Substitutions in a nanobody against adenylate kinase

The target is adenylate kinase from Bacteria candidate phyla: MDTHIQTIKTWLGTGSINIFGLPFAGKDTQGRLFANYLEGVLISGGDILRKSQSNLELQRIMAAGEIIPTSLWEEIVVPFLANPEFAQKPLILSEVGRLQGEERIVEKATLATGHPQKAVILLQLTDQEVWNRFDAAQQEGDRGERADDRRDVIQTRLDSYHHKVMPVIEHYRSNGLLIEVDGAQSRQDVTEQIITSLVARAT

The starting nanobody, numbered sequentially like the target, is: QVQLQESGGGLVQAGGSLRLSCKASGIILRFFLVTWYRQAPGKERELVALINKDGIIWTVDSVKGRFTISRDNVQNTVYLEMNNLKPEDTAVYYCNANLPGSGSVYWGQGTQVTVSS

Predicted starting complex, target first:
């Protein structure tokens, strides 16, 4: 474990790893874990948007419920990633740039700011495994009160994954950056598969 | 002893041009990510342009076509050529240099650019 983490840290440098996952695949849990292991900065699309709230055009587009144009998205992503406080650290990106077209912006922005994207991890589940985990979460207390509201959200995210996110995943696969991980495993086994796969990239 | 020294600022009429320089001593800038920031009165500091060790350049949309970043490795200097200046470009301009992975991050003291209408 420690030797493998050190191998990954040396290979990664200040580069970045972008983690994608279907609902309930555990991408947030793995993102936090690897940010800790690699002494990096965990960054989500939401973090980037929150930092850019002073951008009036962005605020207008978001209030209207519109899709953020890729040129405007680049305008907020590059300065965010160029933050000097990040300069000495690797970045763990939590599904940053999941819409088609945004993957090229992420590639450009990470490279330009000294955080080249060195791997993209996809935590995979089948739709049935997503629904199995949704049902199990309903049996664990507070989540039951929100189950009906969240069902529509989960279905929307599954539809988006299959129709909008997959072209981005295929881009990463074609470039040799994609690491596919079986998300149905235990959390520990998912972590071990990620570590093993990253070590293989580092050698 | 490492120093970044900005120069080339000043007062200019709208539509005019200035060339800012960020000259380094104690480091070799071609290995660094070099970034120009600006800060107008009452506003947050914003990134204007950058050039990395591989020569990759990025420039914020509000100045695209008007500002050009470049590097002269012989002079150990990064430039920001500013053309067709507008009053909204008025700010203190800062040079930042960082060497990813080394802990080496340096700032200049800034140079004032004032664009009158």
């Amino acid at each position: 474990m420690d030797t493998h983490i050190q191998t990954i840290k040396t290979w990664l440098g200040t580069g970045s790893i972008n983690i994608f996952g279907l609902p309930f695949a555990g991408k947030d849990t793995q993102g936090r874990l690897f940010a800790n292991y690699l002494e990096g900065v965990l960054i989500s699309g939401g973090d980037i948007l929150r930092k850019s709230q002073s951008n009036l055009e962005l605020q207008r587009i978001m209030a209207a419920g519109e899709i953020i144009p890729t040129s405007l998205w680049e305008e907020i992503v590059v300065p965010f990633l160029a933050n000097p406080e990040f300069a000495q650290k690797p970045l763990i990106l939590s599904e940053v740039g999941r819409l088609q077209g945004e993957e090229r912006i992420v590639e450009k922005a990470t490279l330009a700011t000294g955080h080249p994207q060195k791997a993209v991890i996809l935590l995979q589940l089948t739709d049935q495994e997503v629904w199995n985990r949704f049902d199990a979460a309903q049996q664990e207390g507070d989540r039951g009160e929100r189950a009906d509201d969240r069902r529509d959200v989960i279905q929307t995210r599954l539809d988006s994954y299959h129709h909008k996110v997959m072209p981005v995943i295929e881009h990463y696969r074609s470039n040799g950056l994609l690491i596919e991980v079986d998300g149905a495993q235990s959390r520990q086994d998912v972590t071990e598969q990620i570590i093993t796969s990253l070590v293989a990239r580092a050698t | 002893q490492v120093q970044l020294q900005e120069s080339g600022g000043g007062l200019v009429q709208a539509g005019g041009s200035l060339r800012l320089s960020c000259k380094a001593s104690g480091i070799i800038l071609r290995f660094f990510l070099v970034t120009w920031y600006r800060q107008a009165p009452g506003k947050e500091r914003e990134l204007v342009a950058l050039i990395n060790k591989d020569g990759i350049i990025w420039t914020v949309d509000s100045v695209k076509g008007r500002f050009t970043i470049s590097r002269d490795n012989v002079q150990n200097t990064v430039y920001l050529e500013m053309n067709n200046l507008k009053p909204e470009d008025t700010a203190v301009y800062y040079c930042n240099a960082n060497l990813p992975g080394s802990g080496s991050v340096y700032w200049g003291q800034g140079t004032q650019v004032t664009v009158s209408s």

All structures and effects on binding described here come from computer prediction, not laboratory measurement.

1. Q: Histidine goes in place of the binder's Gly101, in CDR3, whose backbone hydrogen-bonds to the target's Gln88. Is this variant predicted to bind worse than the parent, the best design so far? A: Yes, worse, and it is discarded. No reliable binding position emerges. The loop may need glycine's small size or backbone freedom here.

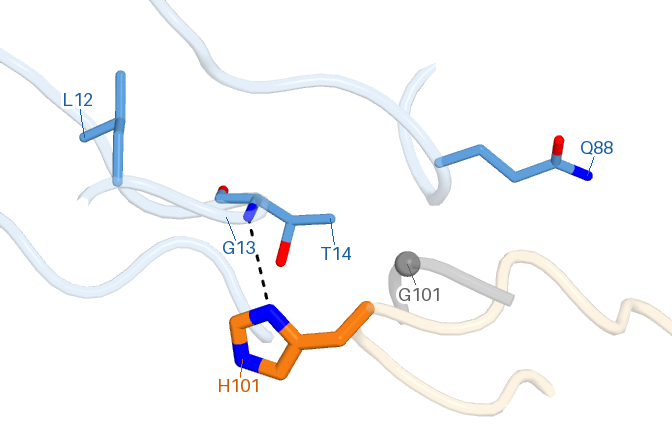
Histidine (orange) in place of Gly101 (gray), with target residues including Thr14 and Gln88 in blue. These views use one predicted model apiece and draw its polar contacts as dashes; a bond that most other predictions lack is treated as absent in the text.

2. Q: The binder's Trp58, in CDR2, hydrogen-bonds to the target's Glu74 and lies against Glu74, Glu75, Val78 and Pro79. Is tyrosine in its place predicted to be an improvement? A: No, a large step backward, so tryptophan stays. The complex becomes uncertain. Tyrosine's smaller ring and hydroxyl tip may fit this helical patch poorly.

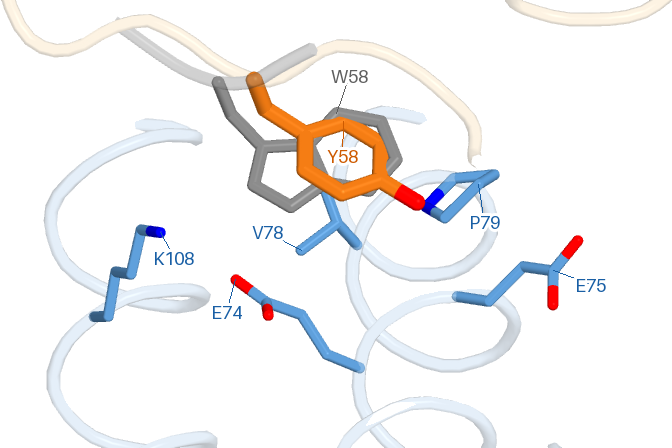
Tyrosine in place of Trp58, beside the target's Glu74, Glu75, Val78 and Pro79.

3. Q: How should threonine in place of the binder's Gly101, with its backbone bond to the target's Gln88, rank in predicted binding? A: Below the parent, which stands. Threonine makes no consistent contact with the target, suggesting that even a modest side chain disturbs this stretch of loop.

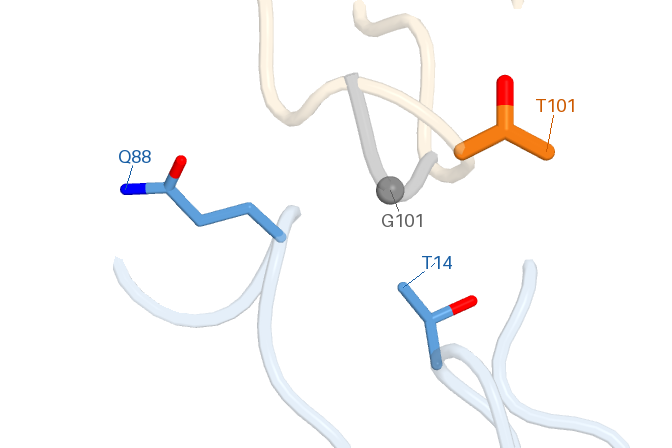
Threonine in place of Gly101, near the target's Thr14 and Gln88.

4. Q: The binder's Leu33, in CDR1, rests on the target's Thr113. Is lysine in its place expected to strengthen binding? A: No, it probably weakens it greatly, and leucine is retained. The variant cannot be placed with confidence. Burying a charge with no acidic partner would be costly, which may be the reason.

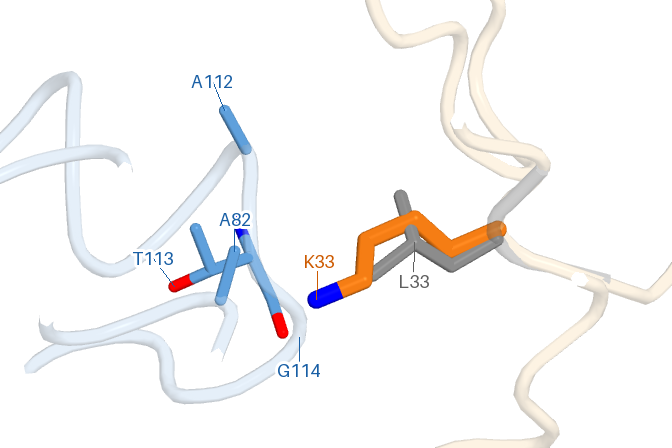
Lysine in place of Leu33, overlaid on the parent's pose near the target's Ala82, Ala112 and Thr113.

5. Q: Aspartate goes in place of the binder's Asn96, a CDR3 residue that only grazes the target's Pro84. Is predicted affinity gained or lost? A: Lost, by a wide margin, so the parent stands. No dependable pose is found. So faint a contact explains little, though a new charge may be unwelcome beside a nonpolar ring.

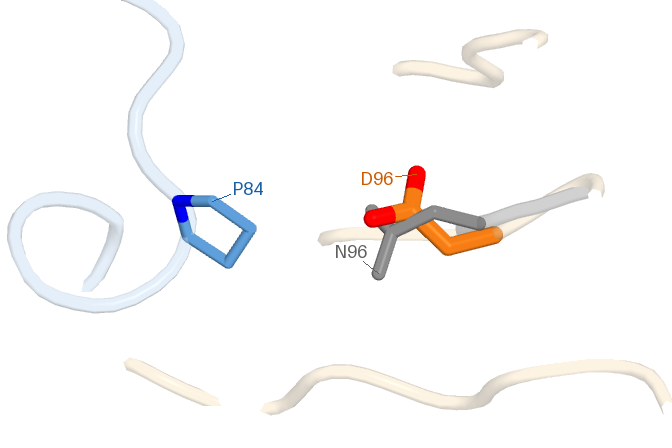
Aspartate in place of Asn96, overlaid on the parent's pose by the target's Pro84.

6. Q: Suppose leucine goes in place of the binder's Gly103, in CDR3, whose backbone hydrogen-bonds to the target's Gln88. Would that be a predicted upgrade? A: No, more of a wash, and it is not adopted. Leucine leans on Gln88 but the hydrogen bond goes, perhaps an even trade.

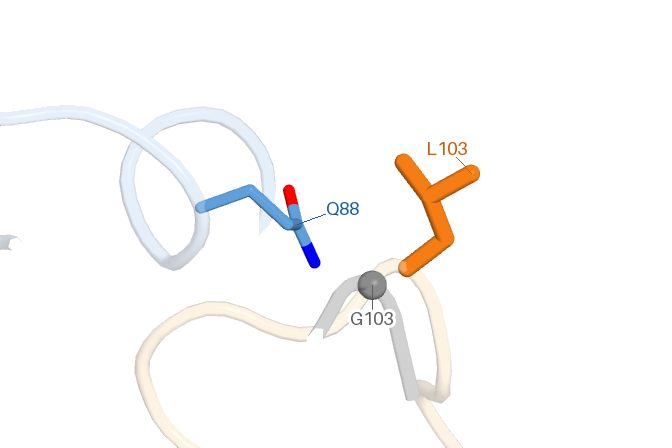
Leucine in place of Gly103, beside the target's Gln88.

7. Q: The binder's Leu99, in CDR3, just brushes the target's Gln88. With tyrosine in its place, is predicted binding worse than the parent's? A: Yes, worse, so leucine stays. The binding position becomes doubtful. The contacts do not explain this; leucine may help shape the loop.

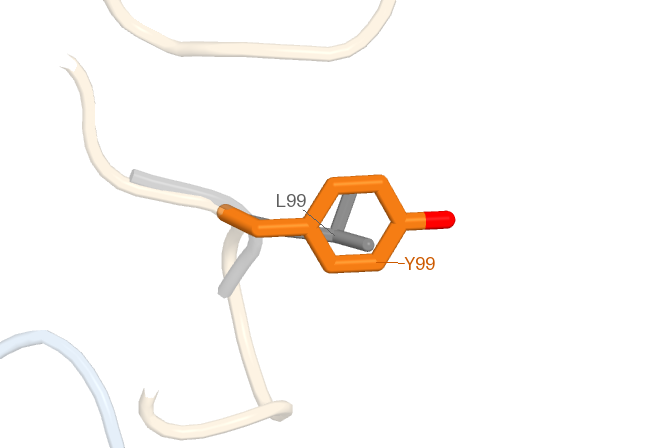
Tyrosine in place of Leu99, with no target residue near enough to draw.

8. Q: Is phenylalanine in place of the binder's Trp58, which bonds to the target's Glu74 and covers Glu75, Val78 and Pro79, predicted to be an improvement? A: No, roughly equal, and the parent is kept. The ring still meets Glu74, Val78 and Pro79, but loses the hydrogen bond and Glu75. The binder's Asn98 gains a hydrogen bond to the target's Gln88, possibly compensating. Why tyrosine fares so much worse is unclear, though its hydroxyl is a suspect.

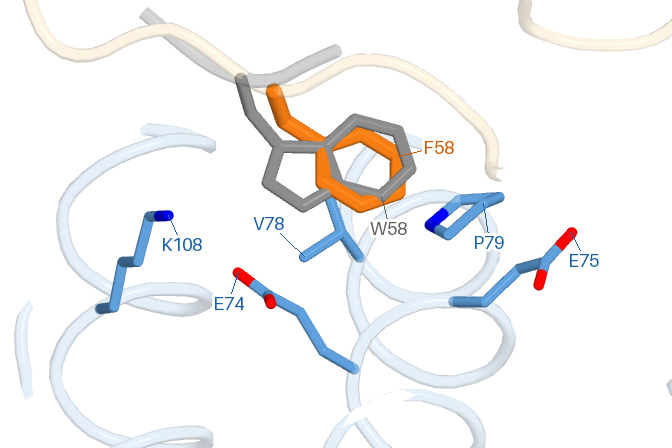
Phenylalanine in place of Trp58, beside the target's Glu74, Glu75, Val78 and Pro79.

9. Q: The binder's Leu50, in CDR2, lightly touches the target's Val78, Ala82, Ala112 and Thr113. Where does valine in its place rank in predicted binding? A: Below the parent, so it is dropped. No convincing complex forms. The shorter side chain may leave a gap over this largely nonpolar surface.

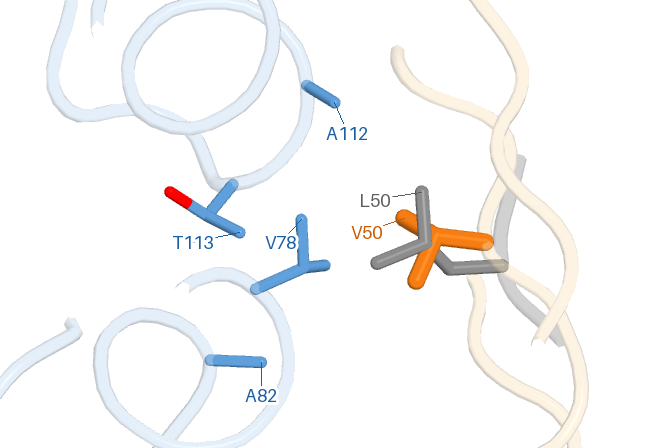
Valine in place of Leu50, facing the target's Val78, Ala82, Ala112 and Thr113.

10. Q: Is lysine in place of the binder's Gly103, with its backbone bond to the target's Gln88, expected to strengthen binding? A: Yes, likely, and this becomes the parent. Lysine lies against Gln88, the binder's Gly101 now bonds backbone to backbone with the target's Ala87, and the binder's Val60 meets the target's Glu75. The binder loses the hydrogen bonds of Tyr37 and Ser102, to the target's Ala82 and Gln88 respectively, and Trp107 leaves the target's Pro84. Since leucine also touches Gln88, the gain may owe more to this rearrangement than to that contact.

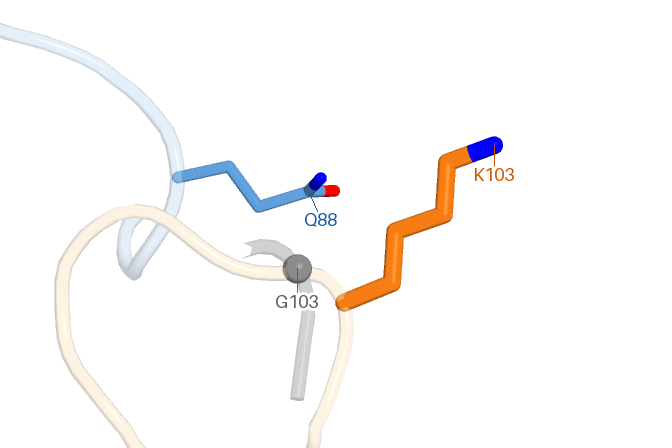
Lysine in place of Gly103, beside the target's Gln88.

11. Q: Valine goes in place of the binder's Asn98, a CDR3 residue resting on the target's Ala87. Does predicted affinity rise or fall? A: It rises, and valine is carried forward. It touches the target's Pro84 as well as Ala87, although the binder's Val60 slips off Glu75. A compact hydrocarbon probably suits these nonpolar neighbours better than an amide.

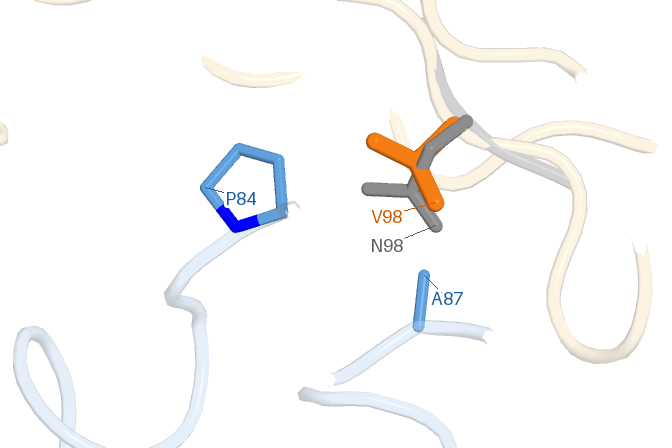
Valine in place of Asn98, against the target's Pro84 and Ala87.

12. Q: Suppose lysine goes in place of the binder's Trp58, still bonded to the target's Glu74 and spread over Glu75, Val78 and Pro79. Would that upgrade predicted binding? A: No, it is a severe downgrade and is discarded. The model settles on no trustworthy arrangement. Despite the nearby glutamates, a flexible charged chain apparently cannot replace a broad ring.

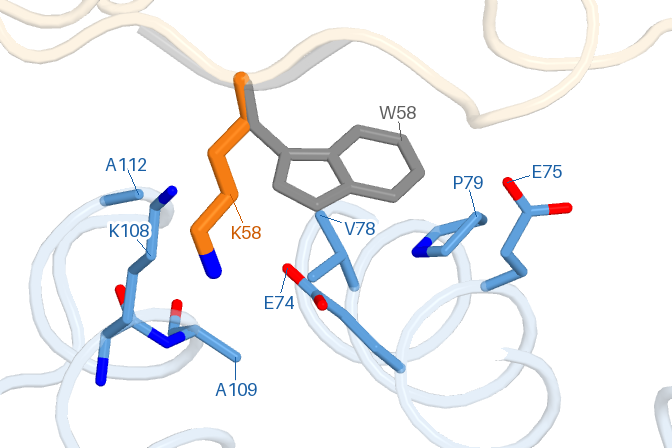
Lysine in place of Trp58, overlaid on the parent's pose near the target's Glu74, Glu75, Val78 and Lys108.

13. Q: The binder's Gly101 now shares a backbone hydrogen bond with the target's Ala87. Is tyrosine in its place predicted to bind worse? A: Yes, far worse, so glycine remains. The pose is unreliable. Together with histidine and threonine, this suggests that a side chain here hinders the backbone's close approach.

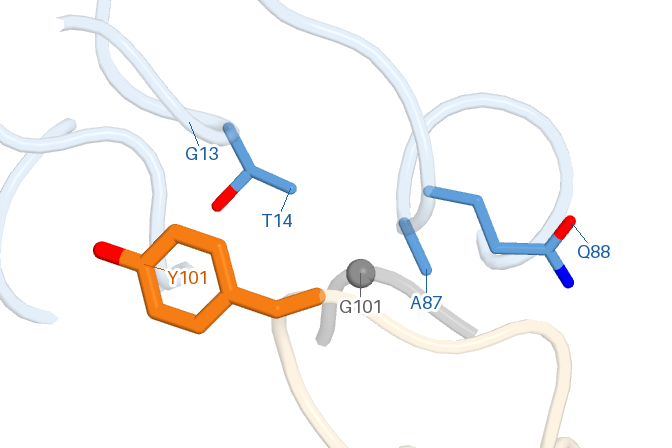
Tyrosine in place of Gly101, near the target's Thr14, Ala87 and Gln88.

14. Q: The binder's Pro100, in CDR3, only skims the target's Thr14, Ala87 and Gly114. Is threonine in its place a predicted improvement? A: No, about equal, and the parent is unchanged. Threonine settles against Thr14 and Gly114. Proline's rigidity seems dispensable, but a short replacement may add too little surface to matter.

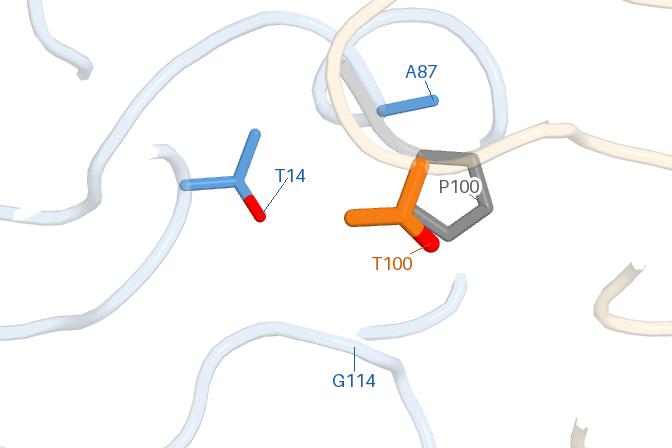
Threonine in place of Pro100, near the target's Thr14, Ala87 and Gly114.

15. Q: How does tyrosine in place of the binder's Val98, which sits on the target's Pro84 and Ala87, rank in predicted binding? A: Far below the parent, so valine stays. Tyrosine keeps those contacts and adds a hydrogen bond to the backbone of the target's Thr113. The contacts alone do not explain the loss; the ring may be too bulky.

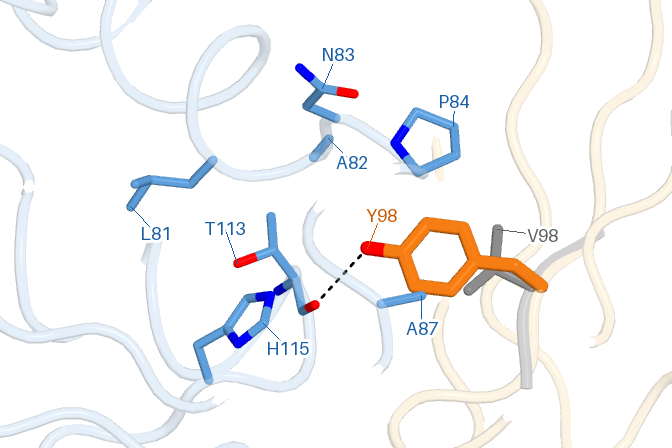
Tyrosine in place of Val98, near the target's Pro84, Ala87 and Thr113.

16. Q: Is phenylalanine in place of the binder's Leu50, in light contact with the target's Val78, Ala82, Ala112 and Thr113, expected to strengthen binding? A: No, it probably weakens it, and leucine is kept. The ring presses on those residues and the binder's Pro100 settles on the target's Gly114, but the binder's Asn52 loses its hydrogen bond to the backbone of the target's Leu111. With valine also worse, leucine's size and shape seem the closest match.

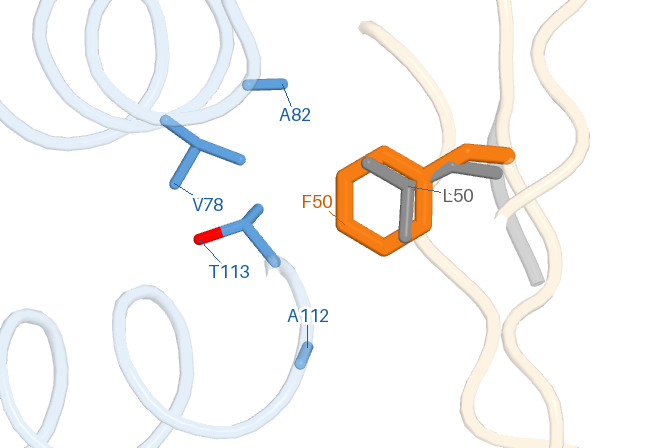
Phenylalanine in place of Leu50, against the target's Val78, Ala82, Ala112 and Thr113.

17. Q: Methionine goes in place of the binder's Pro100, which grazes the target's Thr14, Ala87 and Gly114. Is affinity predicted to grow or shrink? A: To grow, making this the new parent. Methionine nestles against those residues and His115, while the binder's Trp58 loses touch with the target's Pro79. The long, flexible, nonpolar chain probably fills space that proline and threonine cannot reach.

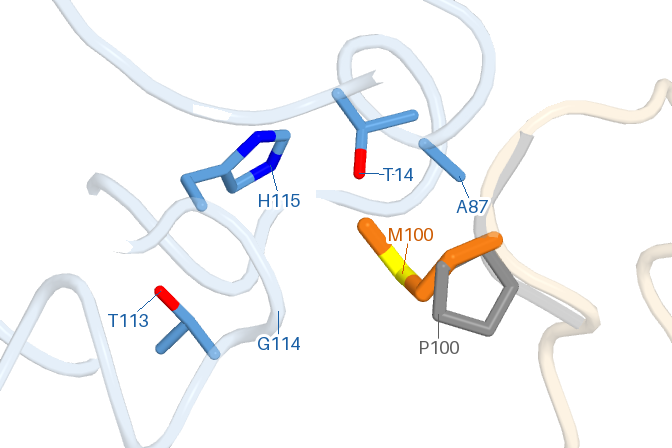
Methionine in place of Pro100, among the target's Thr14, Ala87, Gly114 and His115.

18. Q: Suppose this parent takes phenylalanine in place of Trp58, which bonds to the target's Glu74 and rests on Glu74, Glu75 and Val78. Would that be a predicted upgrade? A: No, a steep downgrade, so tryptophan stays. Phenylalanine touches only Glu74 and Val78, without the hydrogen bond, and the binder's Met100 leaves the target's Thr14. The same substitution is neutral in round 8, perhaps because Asn98, now valine, supplies a compensating bond there.

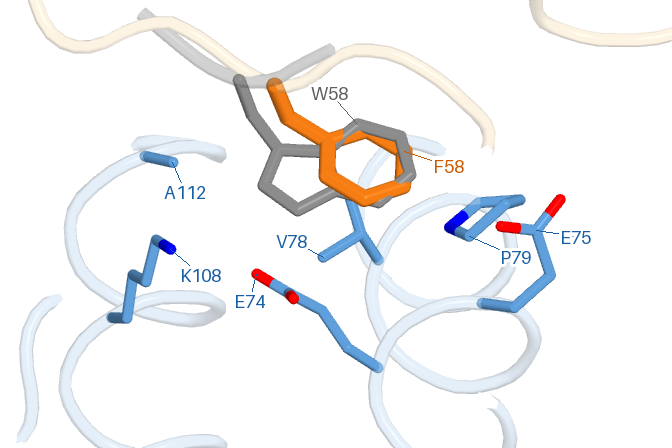
Phenylalanine in place of Trp58, near the target's Glu74, Glu75 and Val78.

The best design comes from round 17 and carries Val98, Met100 and Lys103. It is predicted to bind far better than the start, with a confidently modelled interface. Its sequence is: QVQLQESGGGLVQAGGSLRLSCKASGIILRFFLVTWYRQAPGKERELVALINKDGIIWTVDSVKGRFTISRDNVQNTVYLEMNNLKPEDTAVYYCNAVLMGSKSVYWGQGTQVTVSS

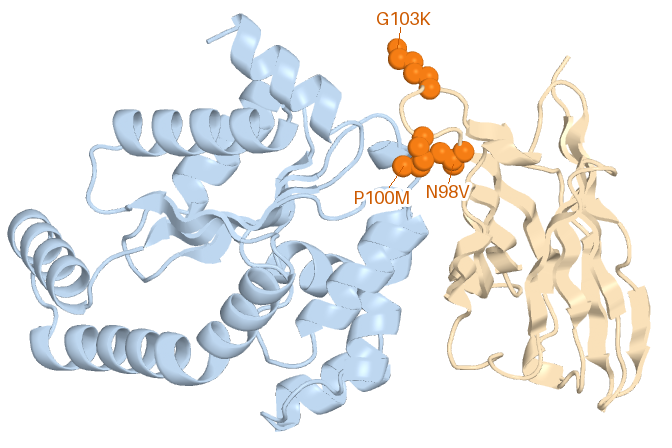
The final complex, with the target pale blue, the binder pale orange and the changed side chains as orange spheres.

Against this target, the predictions favor a binder that covers the helical surface with well-fitted, mostly nonpolar side chains. Tryptophan is the most dependable choice at binder position 58, bonding to the target's Glu74 while lying over Glu75 and Val78. Leucines at 33 and 50 suit the target's Thr113 and Ala112, and the binder's Asn52 bonds to the target backbone at Leu111 and Ala112.

In CDR3, the predictions favor compact valine at 98 for the target's Pro84 and Ala87, and long methionine at 100 for its Thr14, Ala87, Gly114 and His115. They also favor glycine at 101 for backbone bonding to Ala87, lysine at 103 beside Gln88, and keeping the binder's Asn96 and Leu99.

They disfavor lysine at binder positions 33 and 58, aspartate at 96, a side chain at 101, tyrosine at 58, 98 or 99, and either valine or phenylalanine at 50. Extra contacts do not guarantee better predicted binding, and a substitution tolerated in one parent can be costly in another.